A methionine on one of the target's helices lies in the middle of this site, next to a tryptophan and a phenylalanine. The target is a DUF3795 domain-containing protein from Thermotogota, possibly just one domain of it, and the binder is a nanobody. All structures and binding outcomes here are computational predictions, with no assay behind them.

Target sequence: MEELGFCGIDCTVCPAYQATIRNDAAMREKTAAEWTKMFGNDFEMEDIVCYGCQEREKPVFGYCDKCRVRLCALERGVLTCAECSDYVCEKLAEFYEQVPQEKARMDKRHEVFLRSQRPE

Starting nanobody: QVQLVESGGGLVQAGGSLRLSCAASGFTSPIYGAAWYRQAPGKEREWVAAIIFFGLYTKYADSVKGRFTISRDNAKNTVYLQMNSLKPEDTAVYYCYVAAGDSYWGQGTQVTVSA

Computed backbone of the complex, before any changes:
């Protein structure tokens, strides 16, 4: 099962997303402790909540809340960045240098999108 | 077995640069992020920088912003810390930290910045 963010990241590999979807308090507590060490900030269980990058009403993690790609996609109302006429924009290009597998997936989706836009 | 091996430390004059590496091997759980810490003599270990592997989010301690850059190479399972404009107060043992279902620490690499 795949839960894509706007940029093509698979949200299912994120422990914050998994703890939220499963309503798993033990996983949430463990993730908070790990992220406290990783980010050098205190995280509480209440901070470990994310319903996925595309969620508009339910909480997302603070990183997602500030993501330039997500904010742009939400404003434009696209299904994912693969369905955007500006694909691949500067924001995505910088990101995709680090995640070529996600780019390949999204390139295929963009090709499908372009074909669906042809007249008739 | 799980291993984190830091390298790239050494002696450098103030204003100089060093690049630290943290090579990870033996992990069975997905690695989703990494951080660098440092500990100066007589001080507590302090957080320096972090990176999330699957969303290019980086964060830096105020004392190193603009001078240090954390990066990664997922093909090599390696995290880097590029340290520029080094100051004597950057002198410390630098440790790699990785989160992958549990917490893992490297052995540390010494960085010494002389005036």

Numbering runs sequentially along each chain, without an antibody scheme, and swaps are always in the binder. That methionine is the target's M38, initially surrounded by the binder's Y32, A35, A50 and Y97. The binder's framework residues Y37 and W47 hydrogen bond to the target backbone at K37 and M38, while CDR2 reaches toward the target's I9, F39, Y63 and F95.

## Variant 1: positions 56, 101 and 103

The swaps are L to I at position 56, G to N at 101 and S to R at 103. In CDR2, L56 packs against the target's F95 and makes a backbone hydrogen bond to its Y63. In CDR3, G101 bonds through its backbone to the target's K30, and S103 grazes its K37.

Predicted affinity is lower, and no reliable pose emerges. Arginine near a target lysine could be repulsive, but the three effects cannot be separated.

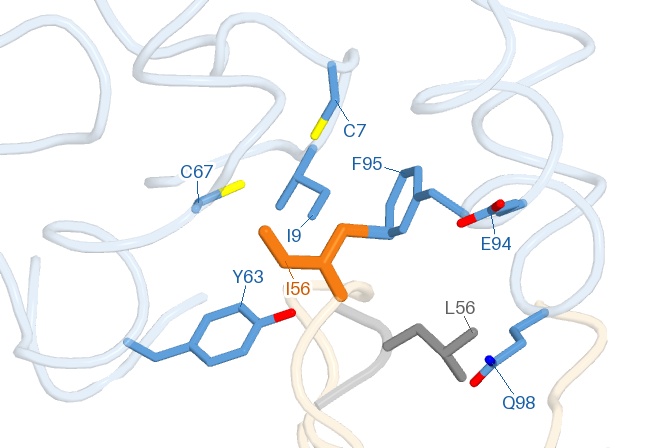
L to I at position 56 near the target's I9, Y63 and F95, with the old side chain gray, the new one orange and target residues blue. These views use one predicted model apiece and draw its polar contacts as dashes; only those that persist from model to model count as bonds in the text.

## Variant 2: positions 33, 102 and 103

Next come G to A at position 33 in CDR1, D to A at 102 and S to T at 103. The old residues only brush the target's M38, E34 and K37, respectively.

The modelled interaction gets weaker. A33 packs against the target's M38 and F39, but the pose shifts, and the binder's Y32 loses contacts with P15, E34 and M38. Even a methyl group at 33 may displace the loop.

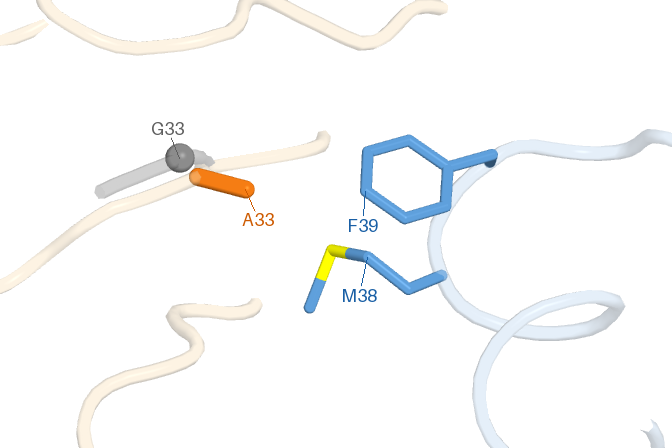
G to A at position 33 by the target's M38 and F39, with the old binder laid onto the new pose.

## Variant 3: positions 33, 55 and 97

This variant has G to L at position 33, G to H at 55 and Y to W at 97. The glycines lightly touch the target, at M38 and at I9 and F95. Y97, in CDR3, lies against the target's K37 and M38 and hydrogen bonds to its E34 backbone.

Predicted affinity is much lower, with no dependable pose. All three swaps add bulk, so crowding is plausible.

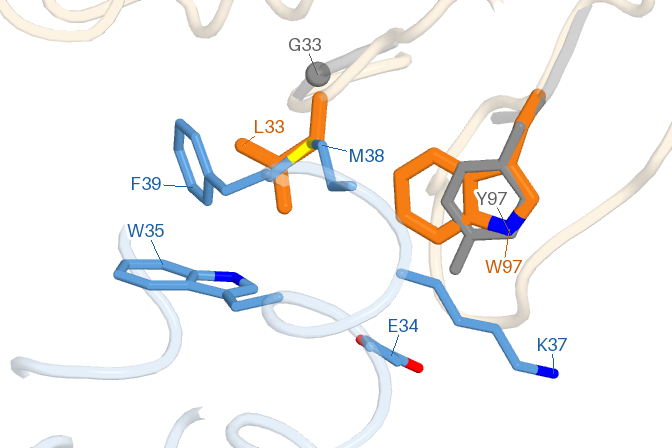
Y to W at position 97 and G to L at 33, laid onto the earlier pose near the target's E34, K37 and M38.

## Variant 4: positions 52, 53 and 58

CDR2 takes I to F at position 52, F to L at 53 and T to K at 58. I52 rests on the target's F39, F53 skims its V99, and T58 has no lasting contact.

The combination is computed to be favorable and becomes the best design so far. F52 reaches the target's W35, M38, F39, F61 and Y63, L53 makes only light contacts, and K58 forms a salt bridge with the target's E94. A ring suits that largely aromatic pocket, though no swap is isolated here.

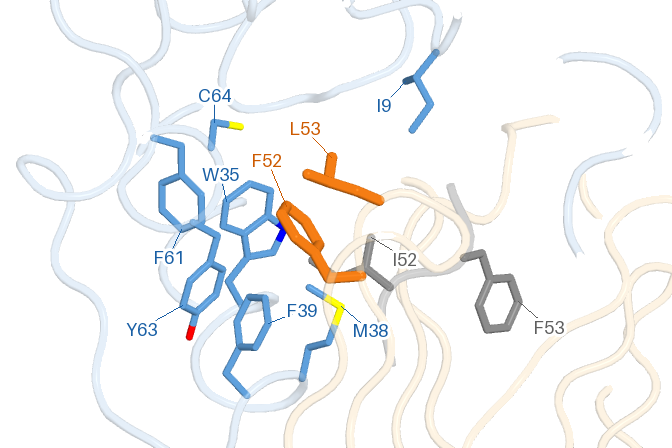
I to F at position 52 and F to L at 53, with the target's W35, M38, F39, F61 and Y63.

## Variant 5: positions 33, 52 and 97

G to F at position 33 joins F to L at 52 and Y to W at 97. G33 sits by the target's M38, F52 occupies the aromatic pocket, and Y97 covers the target's K37 and M38.

The modelled interaction gets far weaker, and the pose is uncertain. Extra bulk around M38 or the loss of the pocket ring could be responsible.

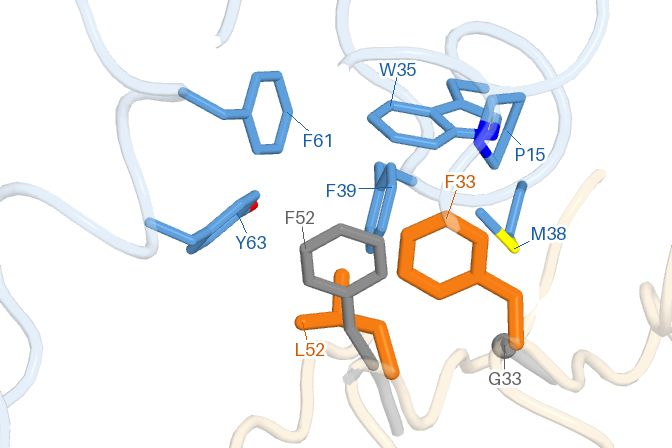
F to L at position 52 and G to F at 33, near the target's W35, M38 and F39.

## Variant 6: position 97

Y to R at position 97 alone replaces the ring that lies against the target's K37 and M38 and bonds to its E34 backbone.

The swap is computed to be unfavorable. R97 still touches M38, but puts a positive charge beside K37. Its bond to E34 is gone, as are the backbone bonds from the binder's G101 and D102. Tyrosine probably helps seat CDR3 against this helix.

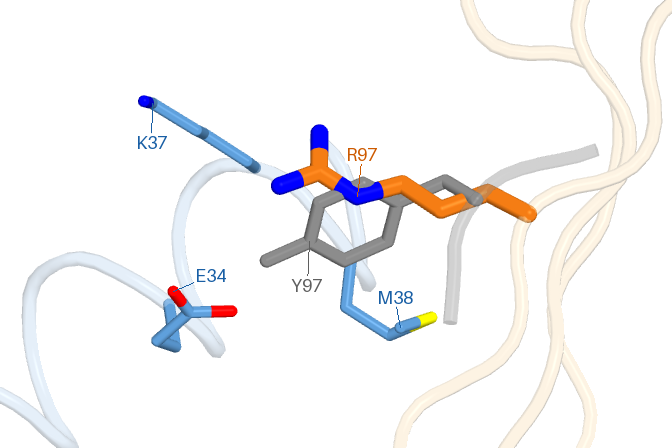
Y to R at position 97 beside the target's E34, K37 and M38.

## Variant 7: positions 53, 54 and 57

Here the swaps are L to W at position 53, F to Y at 54 and Y to F at 57. L53 grazes the target's I9, C64 and F95, F54 packs against its I9 and V13, and Y57 against its Y63.

Predicted affinity is about the same, so the swaps are not kept. W53 covers the target's I9, V13 and C14, Y54 its I9 and V99, and F57 adds C67. The binder's F52 loses F61 and Y63, which may offset those gains.

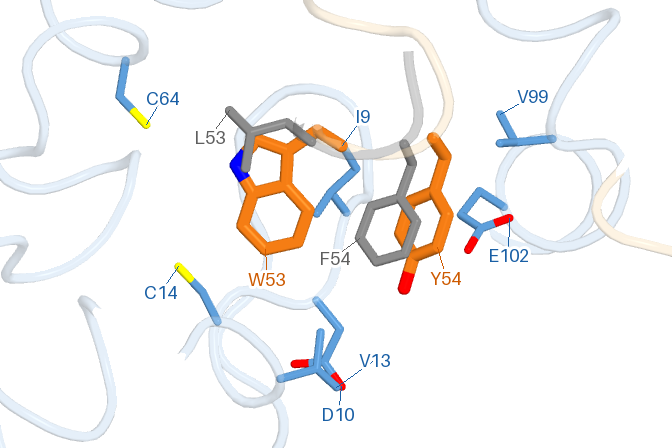
F to Y at position 54 and L to W at 53, near the target's I9, V13, C14 and V99.

## Variant 8: position 102

D to E at position 102 lengthens an acid that bonds through its backbone to the target's E34 while sitting near that residue's negative charge.

The modelled interaction is essentially unchanged, and D102 stays. The binder's E102 keeps the backbone bond and forms a salt bridge with the target's K30. Competition from water may make that pair worth little.

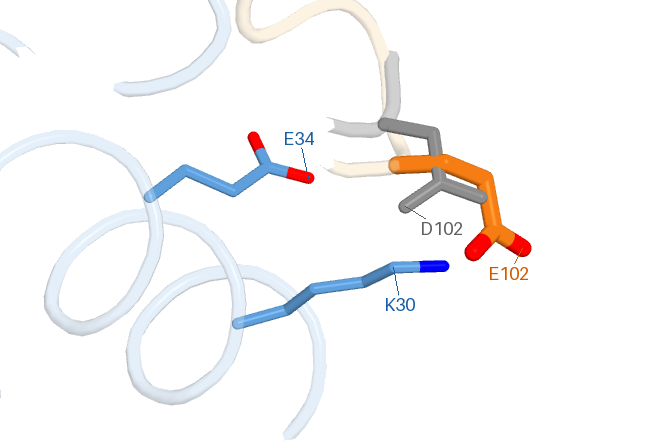
D to E at position 102 with the target's K30 and E34.

## Variant 9: positions 30, 55 and 57

P to I at position 30 comes with G to R at 55 and Y to H at 57. P30 contacts the target's V13, G55 brushes its F95 and Q98, and Y57 meets its Y63.

Predicted affinity is lower. I30 and H57 keep the same partners, and R55 finds only glancing contacts, while the binder's Y32 loses W35 and its L56 loses I9. A buried arginine among mostly nonpolar groups could be costly.

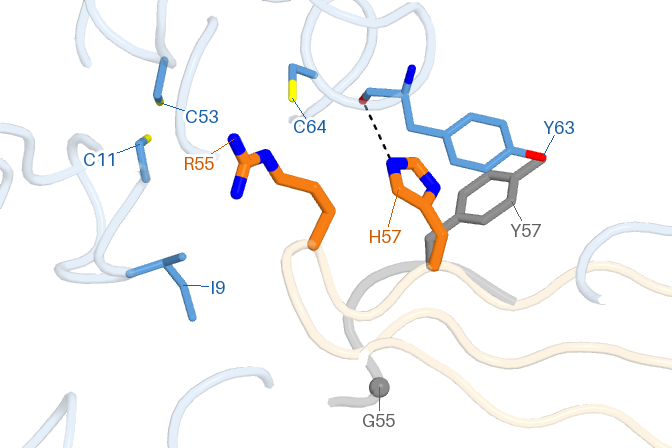
G to R at position 55 and Y to H at 57 near the target's I9, Y63 and C64, with the old binder laid onto the new pose.

## Variant 10: positions 52, 55 and 99

The swaps are F to Y at position 52, G to Q at 55 and A to R at 99. F52 fills the aromatic pocket, G55 skims the target's F95 and Q98, and A99 skims its E34 and M38.

Together they are computed to be unfavorable. Y52 no longer reaches the target's F61 and Y63, and Q55 rests on its Q98. R99 pairs with the target's E34 but approaches the positive K30, and the CDR3 backbone bonds to both disappear. The salt bridge may not repay those losses.

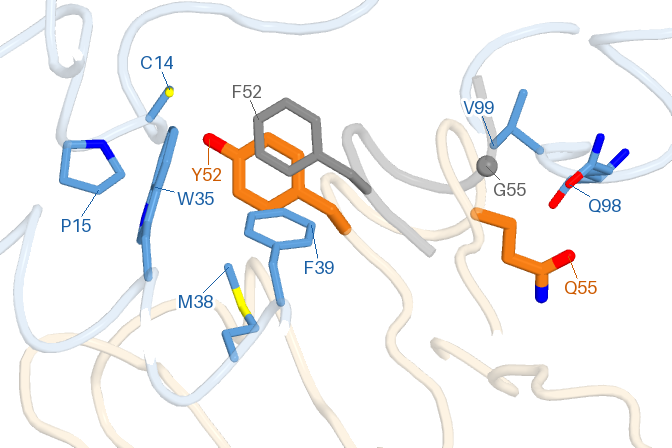
F to Y at position 52 and G to Q at 55, with the target's W35, M38, F39 and Q98.

## Variant 11: position 52

F to W at position 52 enlarges the ring that contacts the target's W35, M38, F39, F61 and Y63.

The swap is computed to be neutral, and F52 stays. W52 holds those partners and adds the target's C64, while the binder's L56 loses I9. The pocket seems to accept a larger ring without rewarding it.

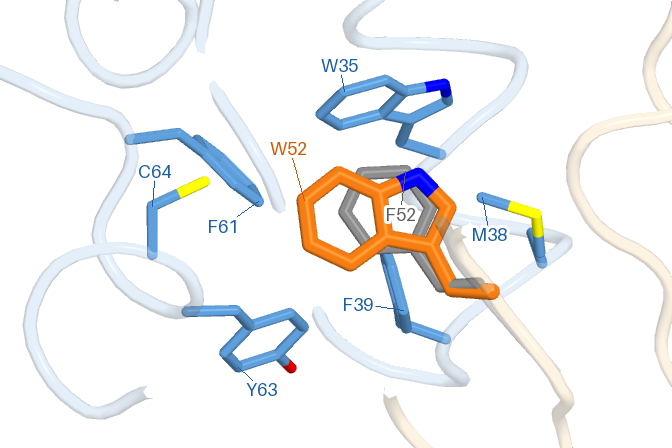
F to W at position 52 among the target's W35, M38, F39, F61, Y63 and C64.

## Variant 12: positions 53, 54 and 97

L to D at position 53 accompanies F to Y at 54 and Y to V at 97. L53 and F54 lie by the target's I9, and Y97 spans its E34, K37 and M38.

Predicted affinity is far lower. D53 has no stable partner, V97 retains only the target's M38, and CDR3 loses its backbone bonds. Y54, touching the target's I9, F95 and V99, was tolerated in variant 7, so the lost tyrosine at 97 and an acid beside a greasy patch are likelier causes.

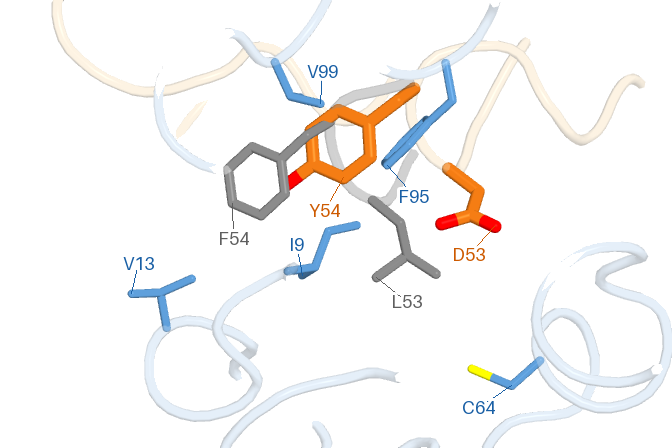
F to Y at position 54 and L to D at 53, near the target's I9, V13, F95 and V99.

## Variant 13: positions 32, 97 and 99

This variant carries Y to L at position 32, Y to K at 97 and A to R at 99. Y32 packs against the target's P15 and W35 and hydrogen bonds to its E34 and W35. Y97 covers the target's K37 and M38, and A99 lightly touches its E34 and M38.

The set is computed to be strongly unfavorable, leaving no trustworthy pose. Two new positive charges near the target's K30 and K37 are a possible reason.

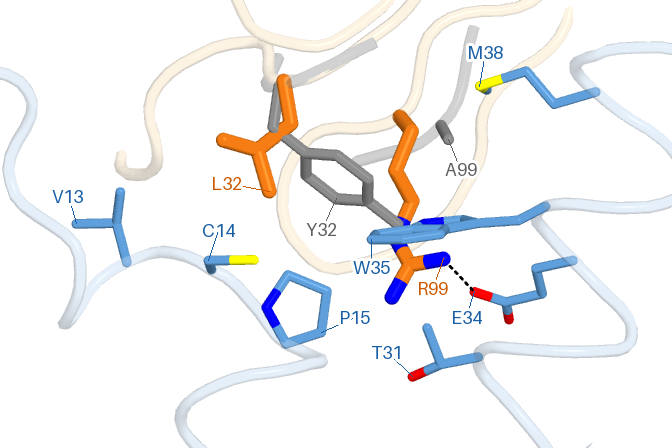
Y to L at position 32 and A to R at 99, near the target's P15, E34, W35 and M38.

## Variant 14: positions 33, 53 and 55

G to N at position 33 is combined with L to P at 53 and G to E at 55. The old residues make light contacts, including the target's M38, I9 and F95, respectively.

The modelled interaction gets weaker, and the pose moves. N33 packs against the target's M38 and P53 against its I9 and F95, while E55 grazes its K66, C67 and R68. The binder's Y32 loses P15 and W35, and its F52 loses M38. Replacing glycines and adding proline may reshape both loops.

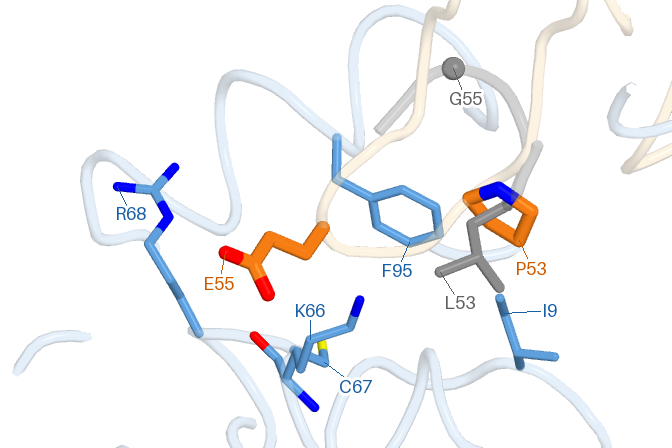
G to E at position 55 and L to P at 53 near the target's I9, K66, R68 and F95, with the old binder laid onto the new pose.

## Variant 15: positions 51, 57 and 99

The swaps are I to M at position 51, Y to F at 57 and A to V at 99. I51 brushes the target's M38 and Q98, Y57 packs against its Y63, and A99 brushes its E34 and M38.

Predicted affinity is higher, making this the best design so far. F57 adds the target's C67, while M51 and V99 still touch only lightly. The binder's Y32 gains C14 and its S103 gains E34, although two hydrogen bonds to E34 are lost. Better nonpolar fit is plausible, but F57 also appeared in neutral variant 7, so credit remains unassigned.

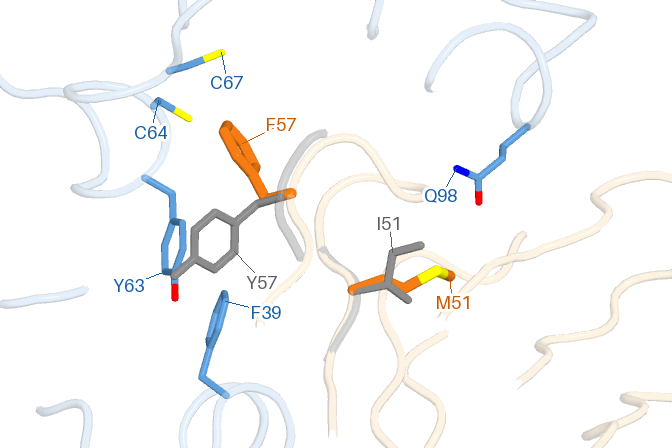
Y to F at position 57 and I to M at 51, with the target's Y63, C67 and Q98.

## Variant 16: position 58

K to T at position 58 restores the starting residue. In the current design, K58 merely grazes the target's Q98.

Predicted affinity hardly changes, and K58 is retained. T58 makes no persistent contact. The earlier salt bridge to the target's E94 is already absent, and lysine appears dispensable here.

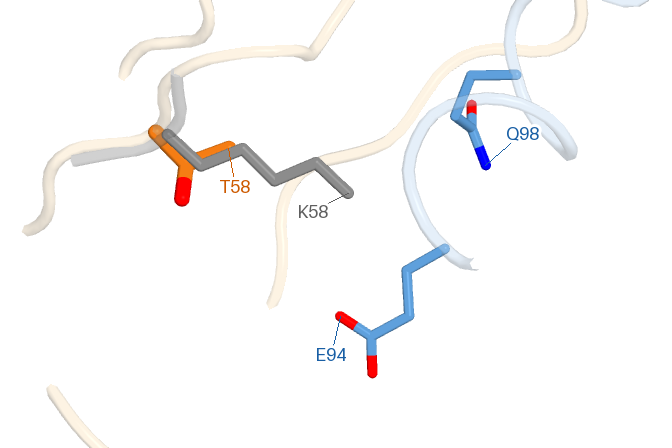
K to T at position 58 near the target's E94 and Q98.

## Variant 17: positions 32, 33 and 97

Y to K at position 32 comes with G to S at 33 and Y to I at 97. Y32 now covers the target's V13, C14, P15 and W35, G33 skims its M38, and Y97 lies on its K37 and M38.

The modelled interaction gets much weaker. K32 only grazes the target's V13, S33 stays in light contact with M38, and I97 keeps only K37. The binder's F52 also loses M38. Uncovering the methionine and placing a charge by a nonpolar patch may both contribute.

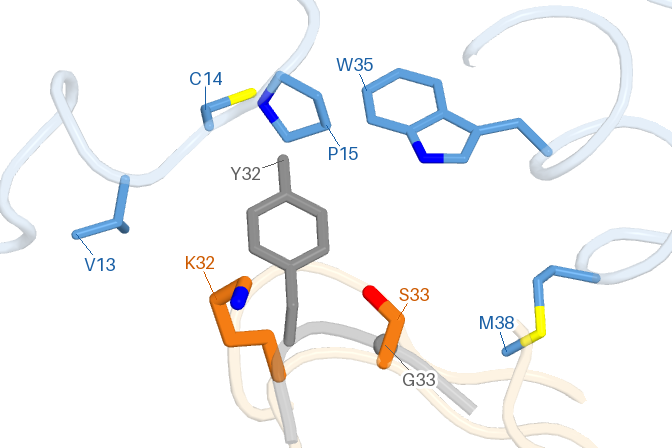
Y to K at position 32 and G to S at 33, near the target's V13, P15, W35 and M38.

## Variant 18: position 32

Y to I at position 32 alone replaces the ring lying across the target's V13, C14, P15 and W35.

The swap is computed to be favorable and is kept. I32 packs against only the target's C14, and the binder's S103 gains a backbone hydrogen bond to E34. A smaller nonpolar residue may let the loops settle, but the contacts do not clearly explain the gain.

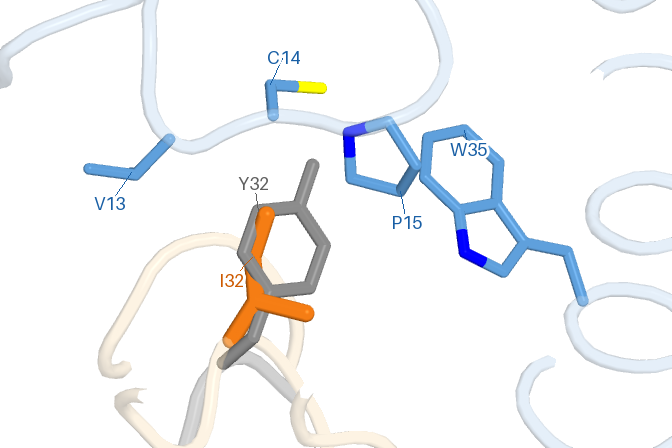
Y to I at position 32 with the target's V13, C14, P15 and W35.

## What the predictions favor

The best design overall is variant 18, which also carries the swaps from variants 4 and 15. Its predicted affinity is far higher than at the start, and its interface is modelled with confidence.

Final nanobody: QVQLVESGGGLVQAGGSLRLSCAASGFTSPIIGAAWYRQAPGKEREWVAAMFLFGLFKKYADSVKGRFTISRDNAKNTVYLQMNSLKPEDTAVYYCYVVAGDSYWGQGTQVTVSA

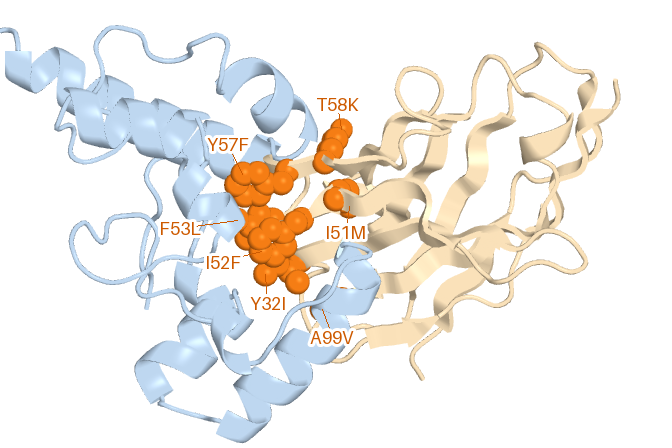
The whole final complex, with the target pale blue, the binder pale orange and side chains that differ from the start as orange spheres.

The predictions favor nonpolar packing around the target's M38 and F39. Binder position 52 suits phenylalanine or tryptophan, and position 97 suits tyrosine, which covers K37 and M38 and bonds to the E34 backbone. The framework's Y37 and W47 hold the same helix, though neither was varied.

Around this core, the favored binder has isoleucine at 32 against the target's C14, and hydrophobic residues at 54, 56 and 57 against its I9, V13, F95, Y63 and C67. Binder positions 101 to 103 supply polar contacts to the target's K30 and E34.

The predictions argue against replacing the binder's Y97 or putting positive charges near the target's K30 and K37. They also favor keeping binder glycines 33 and 55, although those were only changed alongside other positions. Extra salt bridges from positions 58 and 102 show no clear predicted benefit.